Biochemist: Which surface does the binder cover? The target is a putative ester cyclase from Caulobacter, and the binder is a 71-residue minibinder.

Target sequence: MGTMMTAADPAFAPSDEAVVRAFIDQAWNKGDYRHLPSQLAPVVTLHFHGKDIPLRVEDMIGFVERFRNAFADFNWQVDEAVSQGGTVAMRTTFSGTMTGSFDGHPPNGKQMRVSFQLFAHVRDGRIQELWEEYDVAGMRRQLGLEP

Starting binder: PVEDLSFEERRARLLEVMREAEADPNIGGQDAFLRVLDALDEFGLDTADEEVAEDLIGFIRRVLFGEPPPQ

Structural biologist: The binder's second and third helices lie across target strand residues F48 and K51 to P54, the loop residue H49, and a helix bearing D59, F63 and R66. Target D103, V136 and R140 are also within reach. All structures and outcomes here are computed, not measured.

Biochemist: What does replacing the binder's A with S at position 48 do?

Structural biologist: It is predicted to be beneficial, so this design becomes the reference. Neither side chain makes a lasting target contact from this loop. The binder's neighboring T47 gains packing against target P54, so the effect may be indirect.

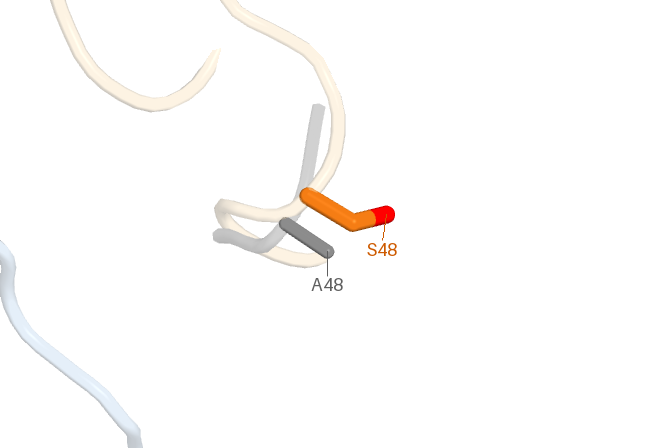
A to S at position 48, with no target residue near enough to draw; close-ups show old side chains in gray, new ones in orange and target residues in blue. Only one of the repeated predictions is pictured each time, with dashes for its possible hydrogen bonds; a bond that most other predictions lack is treated as absent in the text.

Biochemist: And G to S at position 28?

Structural biologist: That is predicted to be strongly deleterious. The loop glycine only grazes target D103, whereas serine hydrogen-bonds to it. However, binder D31 loses its salt bridge to target R140, and binder R61 approaches the like-charged target R56. These shifts may outweigh the new bond.

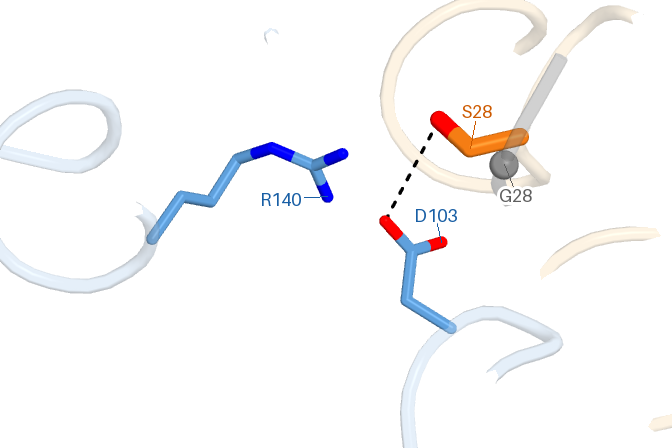
G to S at position 28, with target D103 and R140.

Biochemist: What about G to D at position 29, Q to M at 30 and L to I at 34?

Structural biologist: Together they are predicted to be beneficial, and all three enter the reference. In the second helix, D29 gains a salt bridge to target R66 and a backbone hydrogen bond to target D103, despite sitting near that residue's negative charge. M30 gives up glutamine's contacts with target R66 and V136 but keeps its backbone bond to D103. I34 retains target H49 and loses F48. The salt bridge plausibly helps, though this design cannot apportion credit.

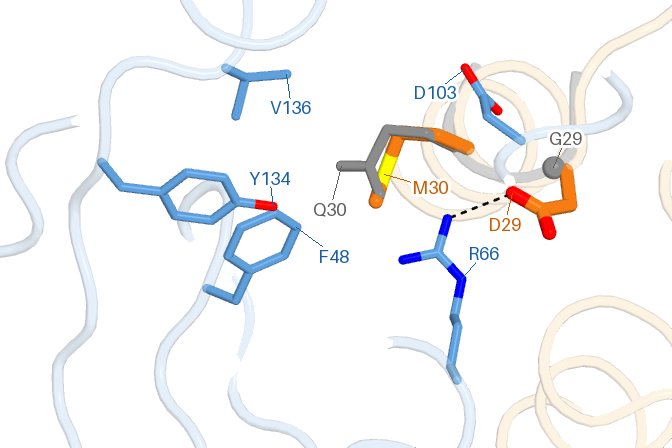
Q to M at position 30 and G to D at 29, with target F48, R66, D103, Y134 and V136.

Biochemist: Suppose T goes to D at position 47?

Structural biologist: The replacement is predicted to be strongly deleterious, leaving no reliable binding pose. The loop threonine hydrogen-bonds to the backbone of target D52 and rests against D52 and P54. Aspartate lacks its hydroxyl and methyl groups and would probably face repulsion from D52.

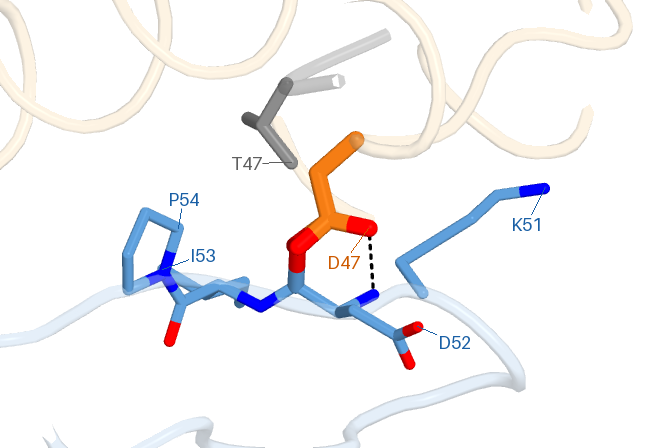
T to D at position 47, with target K51, D52, I53 and P54.

Biochemist: How about G to R at position 28, I to Y at 34 and F to I at 65?

Structural biologist: The set is predicted to be deleterious. R28 reaches target D103 and H105, Y34 adds target V136, and I65 keeps phenylalanine's partners, target D59, G62 and F63. Yet binder D29 and D38 lose hydrogen bonds, and L37 slips off target F48. The larger side chains may disturb the second helix's seating.

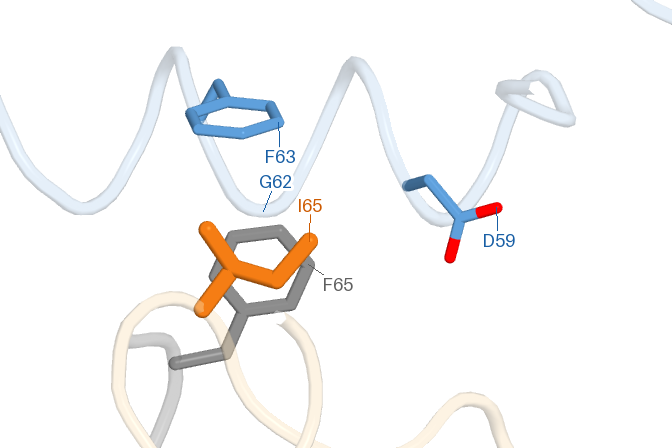
F to I at position 65, with target D59, G62 and F63.

Biochemist: And G to S at position 28, L to I at 40 and A to P at 53?

Structural biologist: These are predicted to be strongly deleterious, and the binder's placement becomes uncertain. In the reference, L40 leans on target K51 and A53 brushes target P54. Proline could strain the third helix, but serine at 28 has already fared poorly alone.

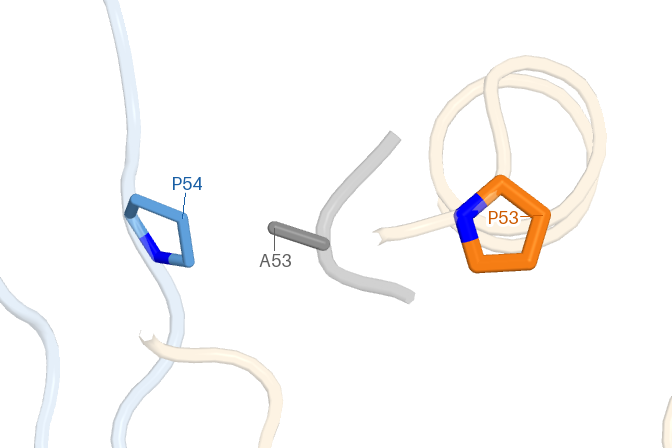
A to P at position 53, overlaid on the reference pose, with target P54.

Biochemist: What of D to L at position 29, T to I at 47 and F to L at 65?

Structural biologist: The combination is predicted to be strongly deleterious, with no dependable pose. Leucine cannot form D29's salt bridge to target R66, and isoleucine lacks T47's hydroxyl for bonding to target D52. Position 65 also loses its ring beside target F63. Any of these could matter.

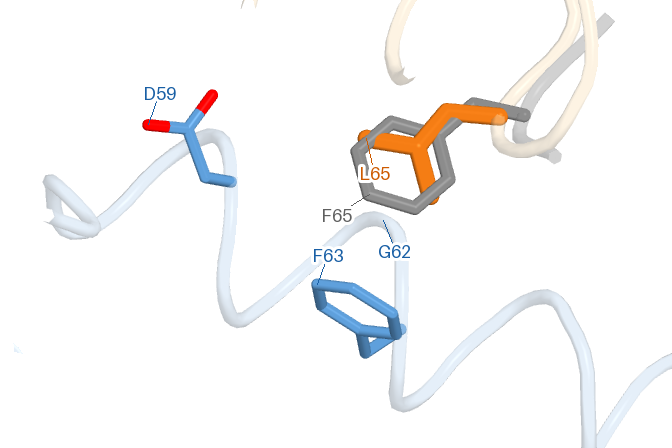
F to L at position 65, overlaid on the reference pose, with target D59, G62 and F63.

Biochemist: Then D to N at position 31, L to M at 37 and A to L at 53?

Structural biologist: This design is predicted to be deleterious. N31 stays peripheral, and M37 keeps leucine's partners, target F48, H49 and K51. L53 settles against target P54 while binder T47 loses that contact, so the larger residue may simply displace a neighbor.

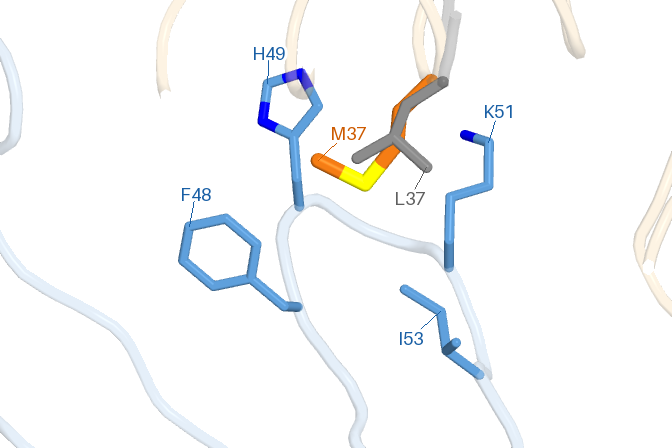
L to M at position 37, with target F48, H49, K51 and I53.

Biochemist: What happens with G to S at position 28, F to L at 33 and D to E at 55?

Structural biologist: They are predicted to be beneficial and are carried into the reference. S28 only skims target D103 and R140, L33 keeps target F48 but releases I53, and E55 makes no persistent contact. In the third helix, I60 now meets target I53, and R61 hydrogen-bonds to the backbone of target E58. The smaller leucine may let the helices settle differently. Serine's effect at 28 seems to depend on its surroundings.

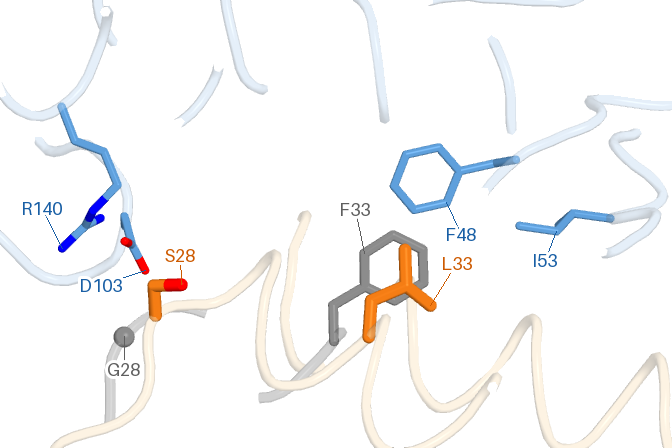
F to L at position 33 and G to S at 28, with target F48, I53, D103 and R140.

Biochemist: And M to L at position 30, L to D at 40 and L to Y at 64?

Structural biologist: Those are predicted to be strongly deleterious, and no convincing pose emerges. In the current reference, M30 lies against target F48 and V136, L40 against K51, and L64 against F63 and R66. Aspartate might pair with that lysine, but it sacrifices nonpolar packing, and tyrosine may crowd its site.

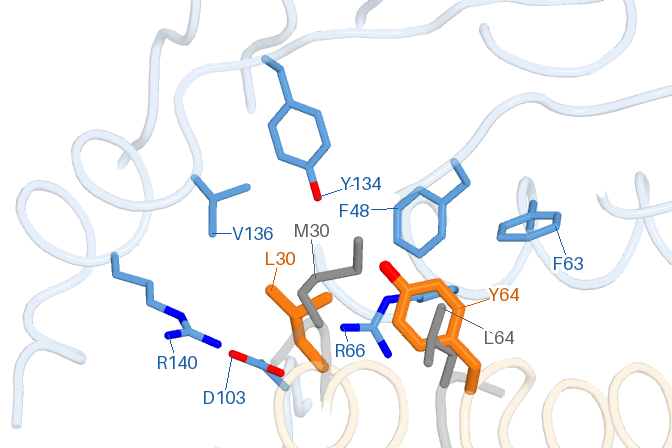
L to Y at position 64 and M to L at 30, with target F48, F63, R66, D103, Y134, V136 and R140.

Biochemist: How do D to S at position 29, D to E at 41 and I to V at 57 fare?

Structural biologist: They are predicted to be strongly deleterious, again without a trustworthy pose. Serine removes the charge facing target R66, glutamate lengthens the side chain paired with target K51, and valine trims the one touching target D59. Their effects cannot be separated.

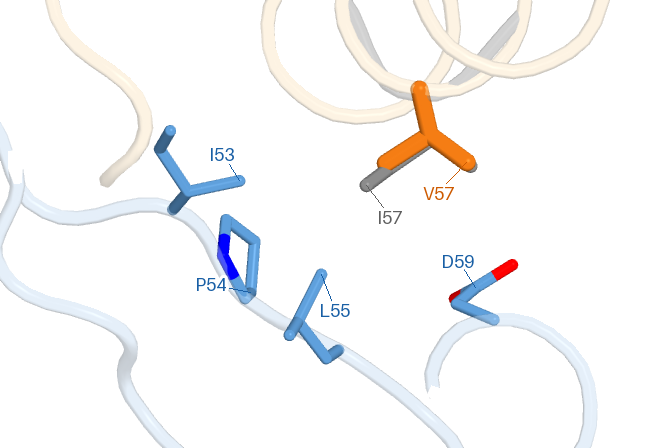
I to V at position 57, overlaid on the reference pose, with target I53, P54, L55 and D59.

Biochemist: What about M to H at position 30, I to A at 34 and I to M at 60?

Structural biologist: This trio is predicted to be strongly deleterious. H30 and M60 keep the same partners, but A34 loses target F48, which I34 reaches in this reference. Binder T47 also leaves target P54, and R61 loses its bond to target E58. Thinner nonpolar cover over F48 may contribute.

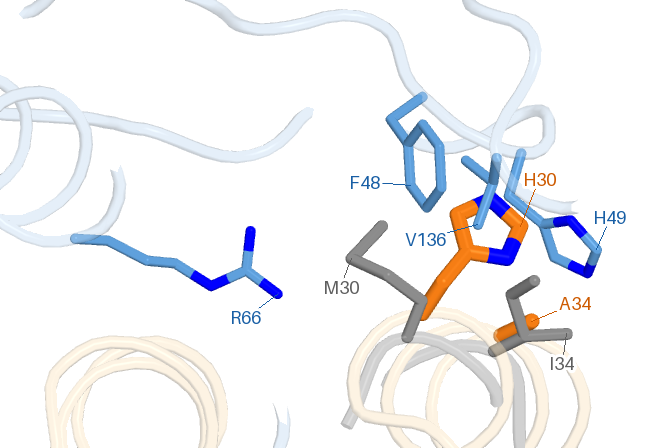
M to H at position 30 and I to A at 34, with target F48, H49, R66 and V136.

Biochemist: And V to R at position 2, I to F at 34 and L to F at 64?

Structural biologist: The result is predicted to be strongly deleterious. Position 2 stays off the interface, and both phenylalanines keep their predecessors' partners. However, binder L37 loses target F48, while R61 loses its bond to target E58 and nears target R56. The rings may be too bulky for the existing fit.

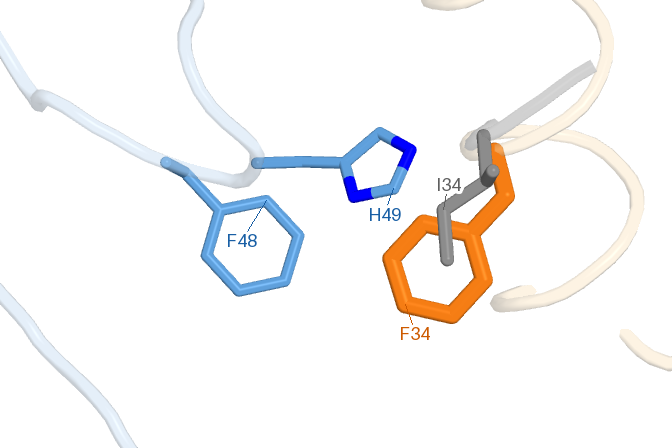
I to F at position 34, with target F48 and H49.

Biochemist: What does L to E at position 37 do?

Structural biologist: It is predicted to be strongly deleterious, and the binder has no well-defined pose. Leucine nestles among target F48, H49, K51 and I53. Burying a carboxylate there probably costs more than the nearby lysine could repay.

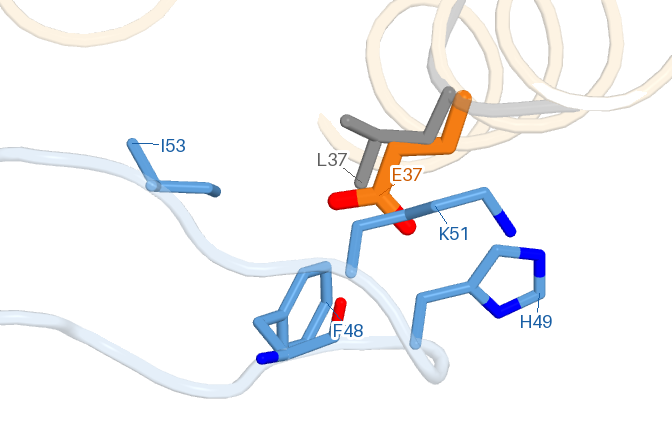
L to E at position 37, overlaid on the reference pose, with target F48, H49, K51 and I53.

Biochemist: How about S to G at position 28, L to F at 33 and I to L at 34?

Structural biologist: Restoring those starting residues is predicted to be deleterious. F33 regains target I53, and binder D31 again pairs with target R140. But L34 misses target F48, binder L37 loses target H49 and I53, and D38 loses its bond to H49. Contacts around H49 may matter more than the recovered salt bridge.

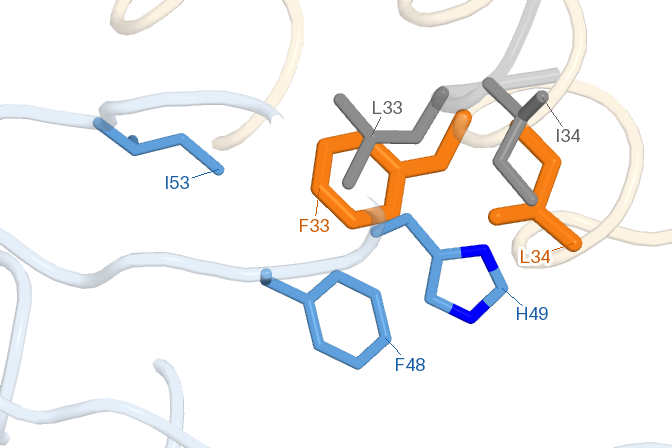
I to L at position 34 and L to F at 33, with target F48, H49 and I53.

Biochemist: And D to S at position 29, D to E at 31 and L to F at 64?

Structural biologist: Jointly they are predicted to be strongly deleterious, with the pose unresolved. D31 has no stable partner in the reference, so suspicion falls more on the lost charge facing target R66 and the added bulk beside target F63.

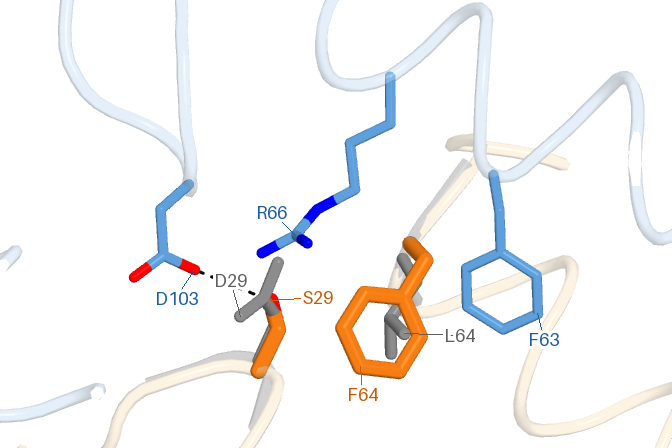
D to S at position 29 and L to F at 64, with target F63, R66 and D103.

Biochemist: What of D to S at position 29, L to F at 40 and I to L at 57?

Structural biologist: This design is predicted to be strongly deleterious. S29 hydrogen-bonds to target R66 and D103 but cannot form a salt bridge. F40 and L57 keep their partners, while binder I60 loses target I53 and R61 loses its bond to target E58. Every design that removes D29 fares poorly, suggesting its charge matters, although each carries other replacements.

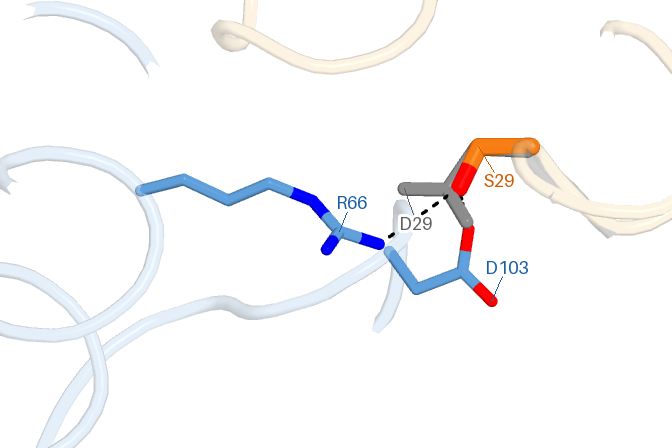
D to S at position 29, with target R66 and D103.

Biochemist: And I to L at position 34 alone?

Structural biologist: That is predicted to be deleterious. Both side chains touch target F48 and H49, so the contacts do not explain the difference. Isoleucine's branching near the backbone may fit better.

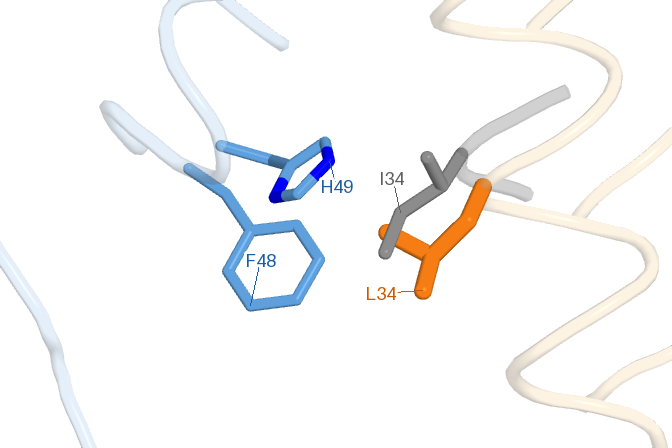
I to L at position 34, with target F48 and H49.

Biochemist: Which design is best overall?

Structural biologist: It is the reference carrying S28, D29, M30, L33, I34, S48 and E55. It is predicted to be much better than the start, with a confidently modelled interface.

Final binder: PVEDLSFEERRARLLEVMREAEADPNISDMDALIRVLDALDEFGLDTSDEEVAEELIGFIRRVLFGEPPPQ

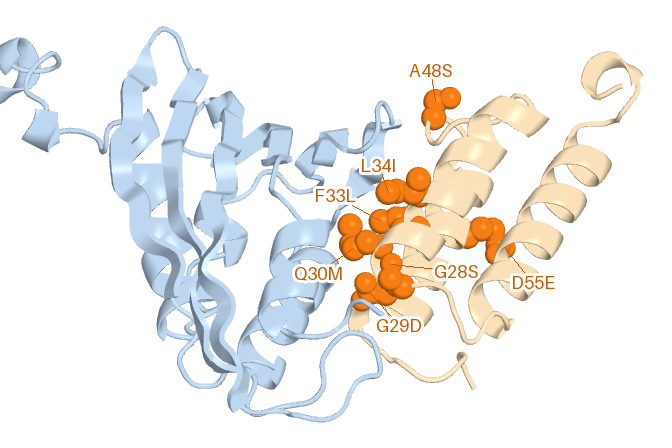
The final complex, with the target pale blue, the binder pale orange and side chains that differ from the start as orange spheres.

Biochemist: What does this target want from a binder?

Structural biologist: The predictions favor aliphatic side chains over target F48, H49 and I53, supplied by binder M30, L33, I34 and L37, with isoleucine preferred to leucine at 34. Binder L40 leans on target K51, and the third helix adds L56, I57, I60, L64 and F65 along target I53, D59 and F63.

Around that packing, the favored design pairs binder D29 with target R66, D41 with K51 and R61 with D59. Binder D38 hydrogen-bonds to target H49, and T47 to the backbone of target D52.

The clearest things to avoid are glutamate at 37 and aspartate at 47. Aromatic residues at 34 or 64 and loss of the charge at 29 also look unfavorable, though that evidence comes only from combined replacements.